User: How can a small helical binder cover a site that mixes charged strands, a polar loop and a long helix whose hydrophobic patches lie among glutamates and lysines? The target is small ribosomal subunit protein bS16 from Bacteroidota.

Target sequence: MATKIRLQRFGRKNYAFYQIVIADSRAPRDGKFIERIGSYNPNTNPATIDLKFDRALYWLQVGAQPTDTTRMILSREGVCLKKHLLEGVKKGAFDEAVANAKFEAWKQEKYTSLQKVKENEREQKKVTAKALLEAEKEVNKAKAEALAKKKADLVAEAAAKAKEEADAAAGEAAPAEEAALPAEEAPKAEETSAE

Starting minibinder, 92 residues: SERERIERLSRQMADLARELLEEVKKDDMPDFRDELEEPLDVIENQLDRVLEEEDEDQVFYAFLMLMMYFRIFVDVYMRWEVEDARRRARHQ

The predicted pose of the binder on its target:
């Protein structure tokens, strides 16, 4: 599917503000789009998400592909859960009334959890300590992946270079004591066998 | 201090994300580049908030947002690593 759900930057340099848009995957990231389905302001606490829920659900159901960033937003707003619950209704796992009740229970649990954290200083300190530890783990993970990639690339480059040298040696062996050419060619002034 | 730790980690995450994006840009896979630039834009703006805000609650919130988007960034980068390795194996 060539349709994406992605963020389009608005706002000024020091104050990021985003539109959530449906766009053709080939369109420039900040260019034309098919539909705006919401806005996202990460600068507020909590982040302000103004989402046209039914439009987001529709596009997700028809196969529009969210970027990982927008998938996180849609998940936090419950669009992905609602899609999942509606699939369960279609399969007969439960009726629509049960699905709606599950969705409302999820919304209430989310709201209650946020209020509890705000009111509990002990939980606030746990969240801070956990966040710092997780950040250190994520940095170390990313550094390890980058190092592993650089090592793998060096090995692949060395192997490719060795193959080129082997192929060149085999080609030179074909002419008597070659001298080399490359030269065929062409014809041309570049056929130096003794090169 | 806690503020100093937050600022240090935020700078590390942003610096590393920029470095990793430059590595991906050497490759001919624009879909991954575009998917990395999206969370990086948010990371850059939240770093500015971490460094400039005076309200400690706003600083901590910006740090959490930055960390969340860094995690997204790293996950996309790791998918790029797998696909890059597969593409090179197919083109040997």
């Amino acid at each position: 599917m060539a349709t994406k759900i992605r963020l389009q930057r608005f706002g000024r340099k020091n104050y990021a503000f985003y539109q959530i848009v449906i766009a053709d995957s080939r369109a420039p990231r900040d260019g034309k789009f098919i539909e705006r389905i919401g806005s996202y302001n990460p600068n507020t606490n909590p982040a302000t998400i103004d989402l046209k829920f039914d439009r987001a659900l529709y596009w997700l159901q028809v196969g529009a592909q969210p970027t990982d960033t927008t998938r996180m937003i849609l998940s936090r707003e419950g669009v992905c859960l609602k899609k999942h619950l509606l699939e369960g209704v279609k399969k007969g796992a439960f009726d629509e009334a049960v699905a709606n009740a599950k969705f409302e229970a999820w919304k209430q649990e989310k709201y209650t959890s946020l209020q509890k954290v705000k009111e509990n200083e002990r939980e606030q300190k746990k969240v801070t300590a956990k966040a710092l530890l997780e950040a250190e783990k994520e940095v170390n993970k990313a550094k390890a992946e980058a190092l592993a990639k650089k090592k793998a690339d060096l090995v692949a480059e060395a192997a490719a270079k060795a193959k080129e040298e082997a192929d060149a040696a085999a080609g030179e062996a074909a002419p008597a004591e070659e001298a080399a050419l490359p030269a065929e060619e062409a014809p041309k002034a570049e056929e130096t066998s003794a090169e | 201090s806690e503020r100093e730790r937050i600022e240090r980690l935020s700078r590390q995450m942003a610096d590393l994300a920029r470095e990793l994006l430059e590595e991906v840009k050497k490759d001919d896979m624009p879909d991954f580049r575009d998917e990395l630039e999206e969370p990086l834009d948010v990371i850059e703006n939240q770093l500015d908030r971490v460094l400039e805000e005076e309200d400690e609650d706003q600083v901590f919130y910006a740090f959490l947002m930055l960390m969340m988007y860094f995690r997204i960034f790293v996950d996309v980068y790791m998918r790029w690593e797998v696909e890059d390795a597969r593409r090179r194996a197919r083109h040997q």

Model: It has to match each surface locally. In the starting design, binder helix 2 meets the strands and nearby loops, helix 1 lies against the long helix, and helix 3 touches both regions. All structures and binding outcomes here are computed predictions, with no experimental measurement behind them.

User: Taking that design as the current lead, what does E38K, written E38->K, do when paired as E38->K/Y61->E?

Model: Predicted affinity decreases, so the starting design stays. Binder E38 hydrogen-bonds to target T67, T69 and the L7 backbone, while binder Y61 bonds to the backbone of target T44 and A47. The variant cannot be placed reliably, so its contacts are unknown and neither mutation can be blamed alone.

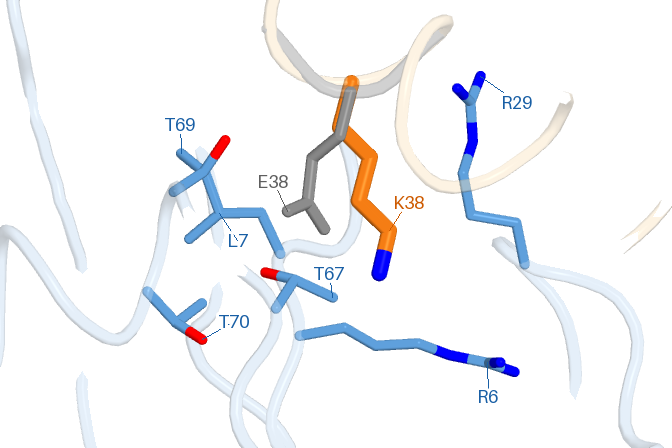
E38->K is overlaid on the earlier pose near target L7, T67 and T69, with the old side chain gray, the new one orange and target residues blue. Here and below, any dashes link polar atoms that lie close in one sampled model; some don't hold up in repeat predictions, and the text doesn't count them.

User: What about Y69->H/E81->A?

Model: This variant is a better predicted binder and becomes the current lead. Histidine keeps the hydrogen bond to target Y40, though it gives up contact with T69 and M72. Alanine still touches target K149 and removes a negative charge beside E145. Less repulsion may explain the gain, but the two effects are not separated.

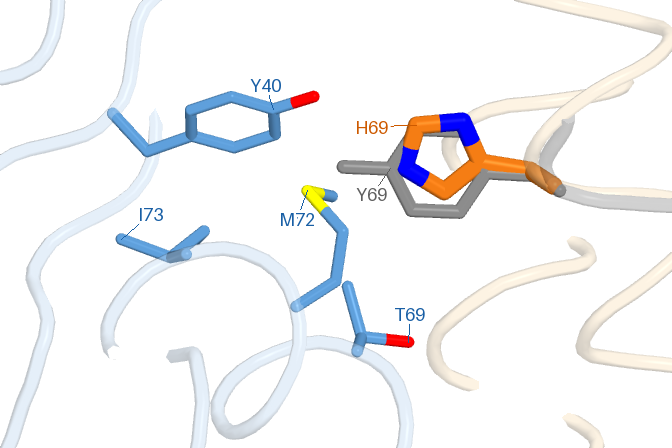
Y69->H is shown with target Y40, T69 and M72.

User: How does M78->R fare?

Model: Predicted affinity is essentially unchanged, and the mutation is not kept. Methionine rests against target K141 and E145. Arginine forms a salt bridge with E145 but brings positive charge near K141, so the effects may cancel.

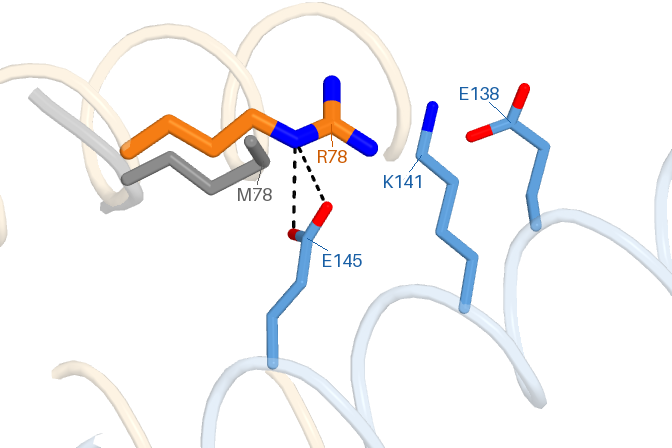
M78->R is shown with target E138, K141 and E145.

User: And E2->L/Q46->M?

Model: The pair performs about the same in silico, so the current lead stands. Leucine touches target L132 as well as T128, while methionine trades a hydrogen bond to target N43 for packing against P42 and N43. The added contact brings no clear benefit here.

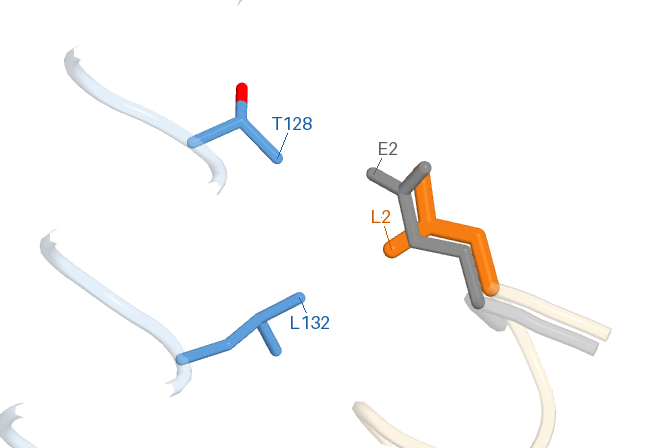
E2->L is shown beside target T128 and L132.

User: What happens with F60->E/Y61->H?

Model: The variant outperforms the current lead in silico and replaces it. Binder F60 lies against target V127, T128 and A131, whereas glutamate hydrogen-bonds to T128. Binder Y61 packs only against target N45 in this background, while histidine contacts T44, N45 and P46 and bonds to the backbone of P42 and T44. The smaller ring may fit this loop better, although either mutation could supply the gain.

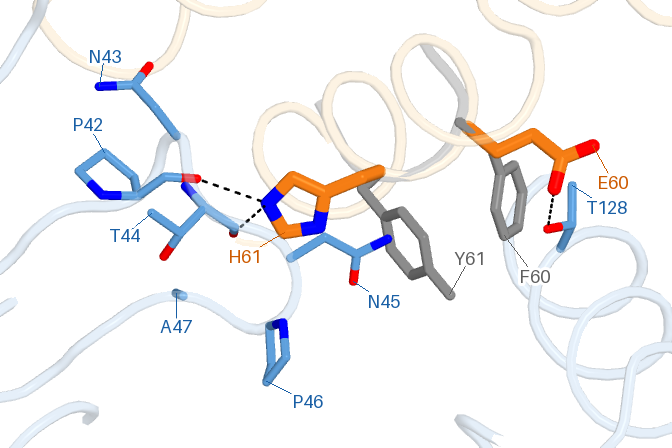
F60->E/Y61->H is shown with target T128 and the loop from P42 to A47.

User: What does Q46->M do alone on this design?

Model: It is predicted to boost binding and is carried forward. The hydrogen bond to target N43 again gives way to packing against P42 and N43, and a flexible nonpolar chain plausibly suits the proline ring. The earlier tie included E2->L and lacked the mutations at binder positions 60 and 61, so the benefit seems to depend on context.

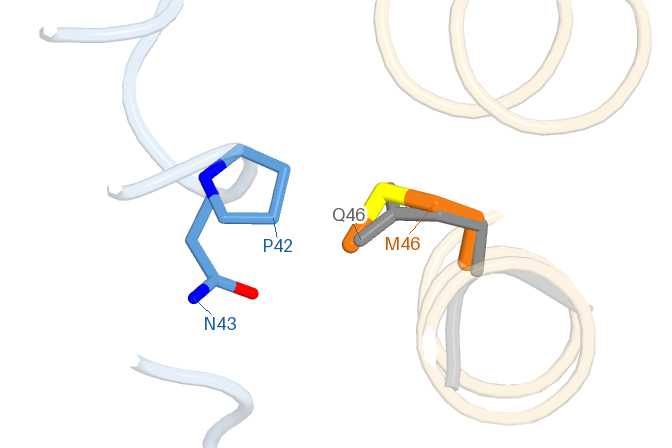
Q46->M is shown beside target P42 and N43.

User: How about Q12->Y/D57->N?

Model: Predicted binding holds level, and neither is kept. Binder Q12 only grazes the target, while tyrosine lies against target V139 and hydrogen-bonds to K143. Binder L16 and F70 both lose contact with target A142, perhaps offsetting that. Binder position 57 stays at the fringe.

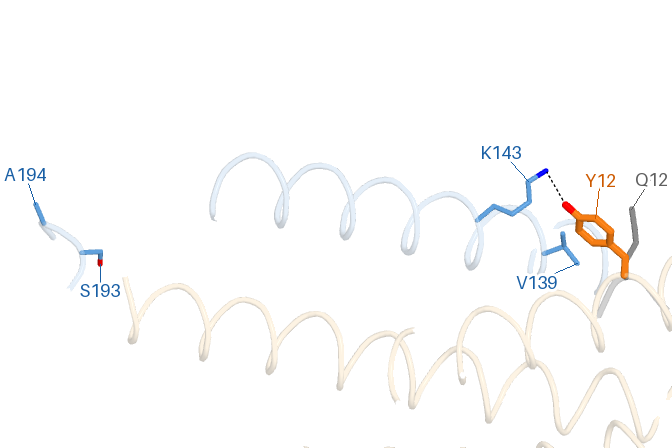
Q12->Y is shown with target V139 and K143.

User: What comes of L16->M/V42->F?

Model: This is a far poorer predicted binder and is dropped. Methionine keeps leucine's contacts with target A142 and K143. Binder V42 sits against target Y18 and P42, and phenylalanine also reaches L7, Y40 and T69. Meanwhile, hydrogen bonds vanish between binder H69 and target Y40, and between binder E38 and target T69. The large ring probably crowds its neighbours, though it is not tested alone.

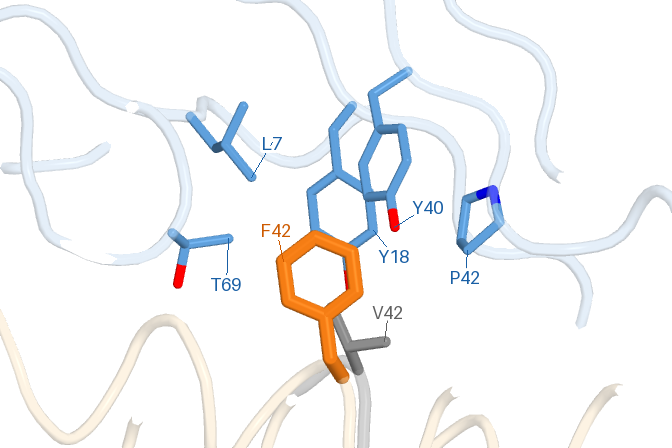
V42->F is shown among target L7, Y18, Y40, P42 and T69.

User: And L16->H/E37->D?

Model: The variant ties in silico, leaving the current lead in place. Histidine still lies against target A142 and K143 and adds hydrogen bonds to their backbone. Aspartate preserves the salt bridge to target R29, so both replacements appear to fill the existing roles.

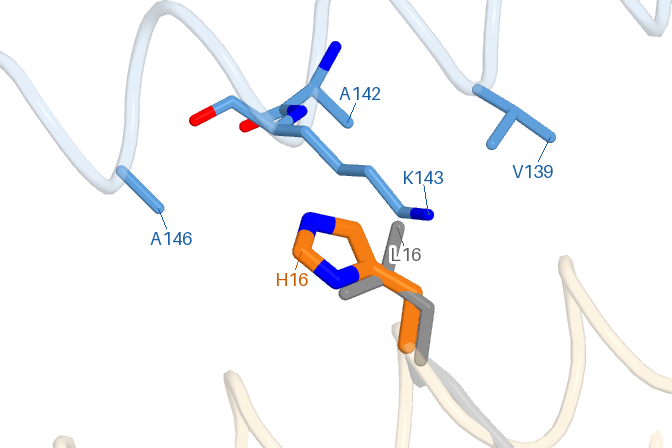
L16->H is shown with target A142 and K143.

User: What is the effect of R8->N/R71->K?

Model: There is no clear shift in predicted affinity, and the pair is set aside. Asparagine loses arginine's contacts with target A194 and E195 at the chain's end. Lysine still touches target E138 but lacks the salt bridges to E134 and E138. These interactions may contribute little, as is common for exposed ones.

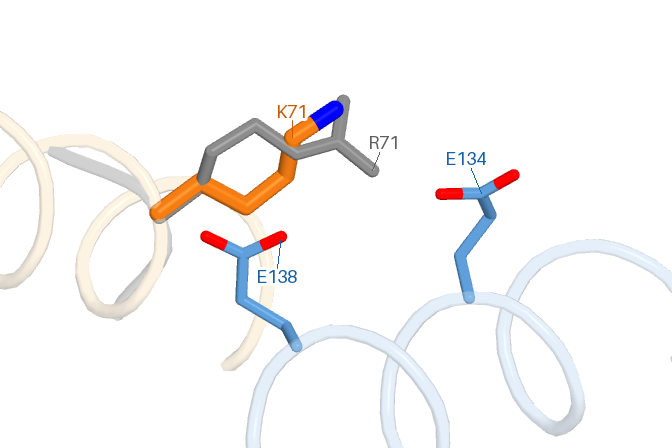
R71->K is shown with target E134 and E138.

User: How does E23->Q/D57->S compare?

Model: It is a comparable predicted binder and is not adopted. Glutamine removes a negative charge near target D153 but only brushes A146 and K149. Serine, like aspartate, hardly reaches target N45. Both positions may be too peripheral to matter much.

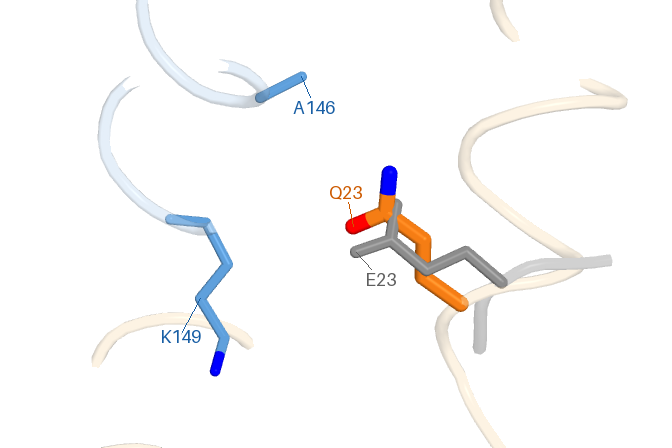
E23->Q is shown near target A146 and K149.

User: What about M68->Y/A81->D?

Model: The variant underperforms in silico, so the current lead stays. Binder M68 contacts target M72 and R76, while tyrosine retains only M72. Aspartate gains a salt bridge to target K149 but restores negative charge beside E145. That fits the earlier gain when binder E81 is removed, although both comparisons involve a second mutation.

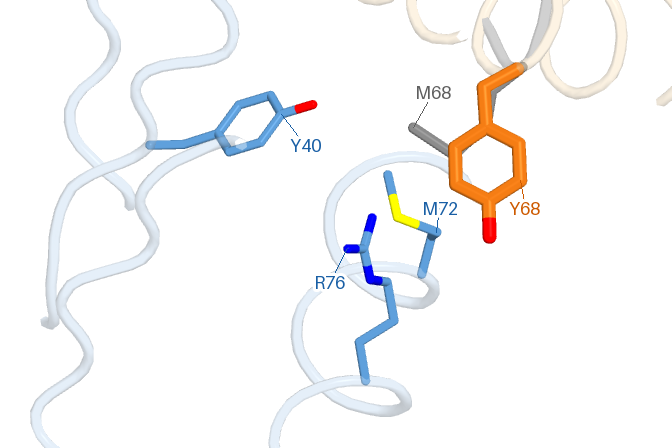
M68->Y is shown with target Y40, M72 and R76.

User: And E2->L/Q58->E?

Model: Predicted affinity stays about the same, and neither is carried forward. Leucine only skims target L132, which glutamate packs against in this background. Binder position 58 makes marginal contact with target N43 and N45 either way.

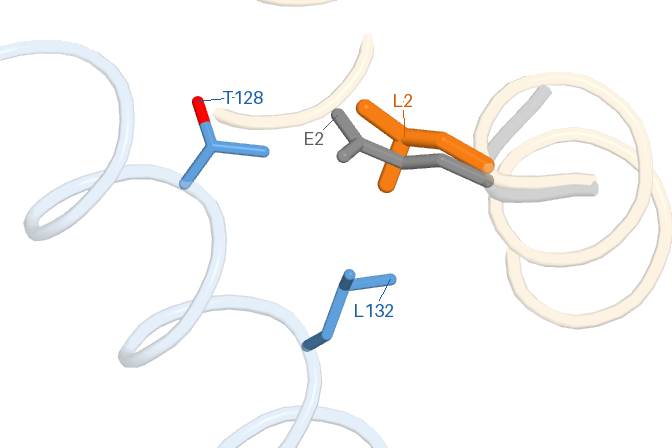
E2->L is shown near target T128 and L132.

User: What does M67->F/M78->R do?

Model: Predicted affinity increases, making this the current lead. Phenylalanine keeps methionine's contacts with target A131, E134 and A135 and extends to E138. Arginine, still near target K141, forms salt bridges to E138 and E145, while binder R71 loses its bridge to target E138. The earlier tie for M78->R alone suggests that the ring, covering small alanines, matters, but the mutations may also cooperate.

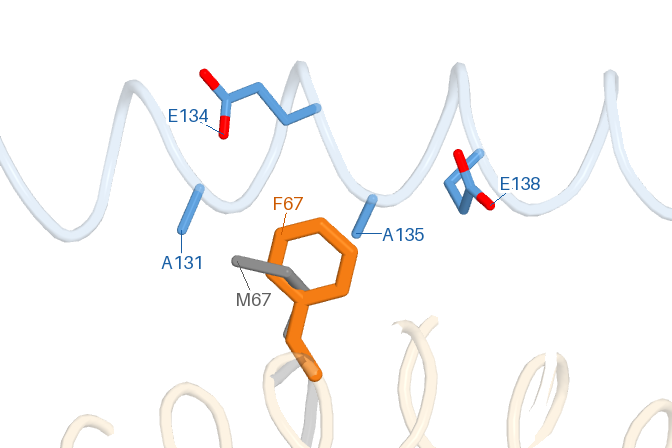
M67->F is shown against target A131, E134, A135 and E138.

User: How does M13->Y turn out?

Model: It is predicted to diminish binding and is not kept. Tyrosine retains contact with target A135 and V139 and adds a hydrogen bond to the A135 backbone. However, binder L9 loses target L132, and binder F70 loses target V139. The rigid ring seems to disturb more packing than its bond repays.

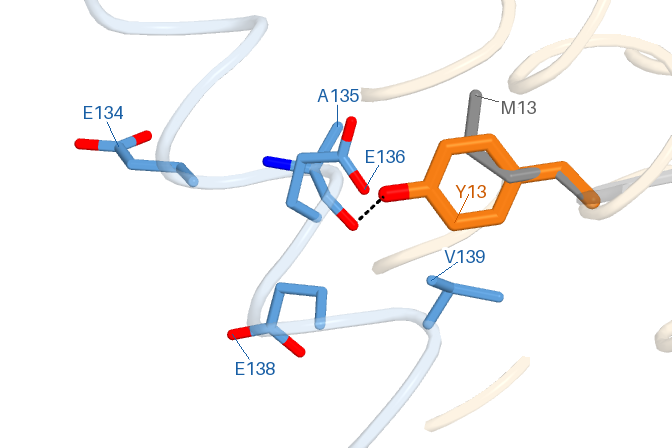
M13->Y is shown with target A135 and V139.

User: What happens with D41->E/F63->Y?

Model: Predicted affinity decreases sharply, and the current lead stands. Glutamate keeps the salt bridge to target R9 and adds one to R29, but loses the hydrogen bond to Y18. Tyrosine bonds to the backbone of target A131 but loses phenylalanine's contact with A135, and binder M13 and F67 each lose some packing. Either the longer acid or a hydroxyl in a nonpolar patch could be responsible.

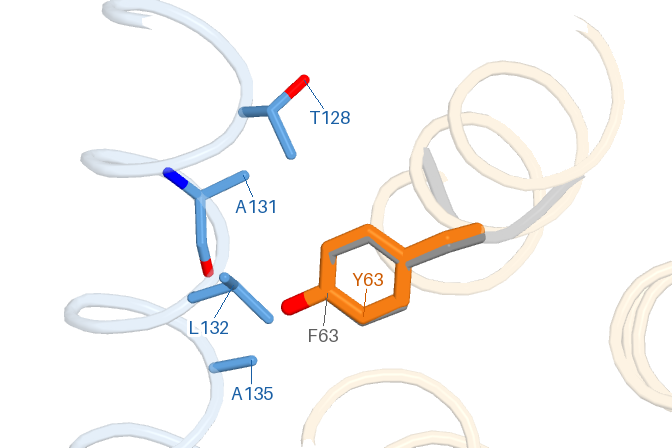
F63->Y is shown with target A131, L132 and A135.

User: And E35->G/E38->I?

Model: The variant roughly matches the current lead in silico and is not adopted. Glycine gives up the salt bridge to target K4, which binder D31 takes over. Isoleucine loses the hydrogen bonds to target L7, T67 and T69 but packs against L7, Y18, R29 and T69. These replacements may compensate, so binder position 38 does not appear to require an acid.

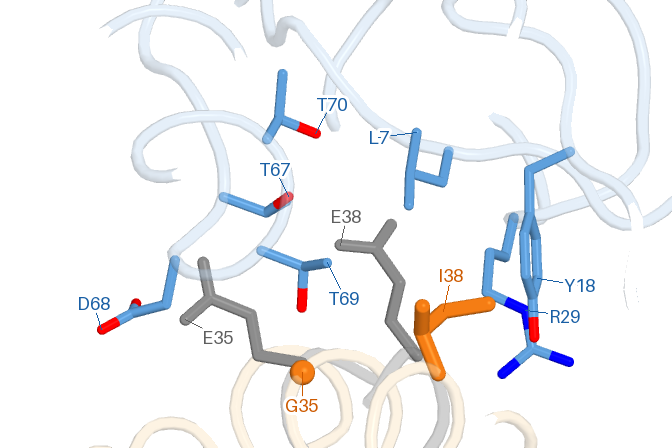
E35->G/E38->I is shown with target L7, Y18, R29, T67 and T69.

User: Which design ranks highest overall?

Model: It is the one carrying Q46->M/F60->E/Y61->H/M67->F/Y69->H/M78->R/E81->A, a far better predicted binder than the start, with a confidently modelled interface.

Its sequence is: SERERIERLSRQMADLARELLEEVKKDDMPDFRDELEEPLDVIENMLDRVLEEEDEDQVEHAFLMLFMHFRIFVDVYRRWAVEDARRRARHQ

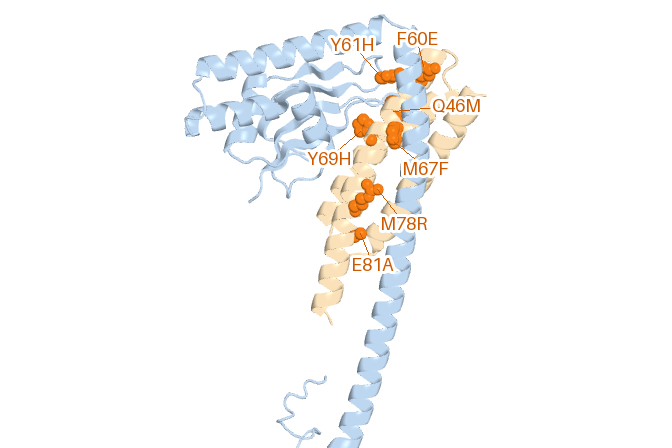
The whole final complex is shown with the target pale blue, the binder pale orange and side chains that differ from the start as orange spheres.

User: What does this target want from a binder?

Model: Along the target's long helix, the predictions favor nonpolar side chains over the stretch from A131 to A142, supplied by binder L9, M13, F63, F67 and F70, with leucine or histidine at 16. Complementary charges flank this patch: binder E60 pairs with target K125, and binder R78 with target E138 and E145. Alanine is favored over an acid at binder position 81, though only paired mutations support this.

On the strands and loops, the favored design has compact V42 against target Y18, and short, acidic D41 engaging target R9 and Y18. Binder M46 covers target P42, while binder H61 and H69 hydrogen-bond to the target's loop backbone and Y40, respectively.

The predictions argue against tyrosine at binder position 13. With less certainty, because each comes in a pair, they also disfavor V42->F, F63->Y, M68->Y, D41->E and E38->K/Y61->E. Changes at the rim make little predicted difference, and an extra hydrogen bond or salt bridge seems a poor trade when it costs the surrounding fit.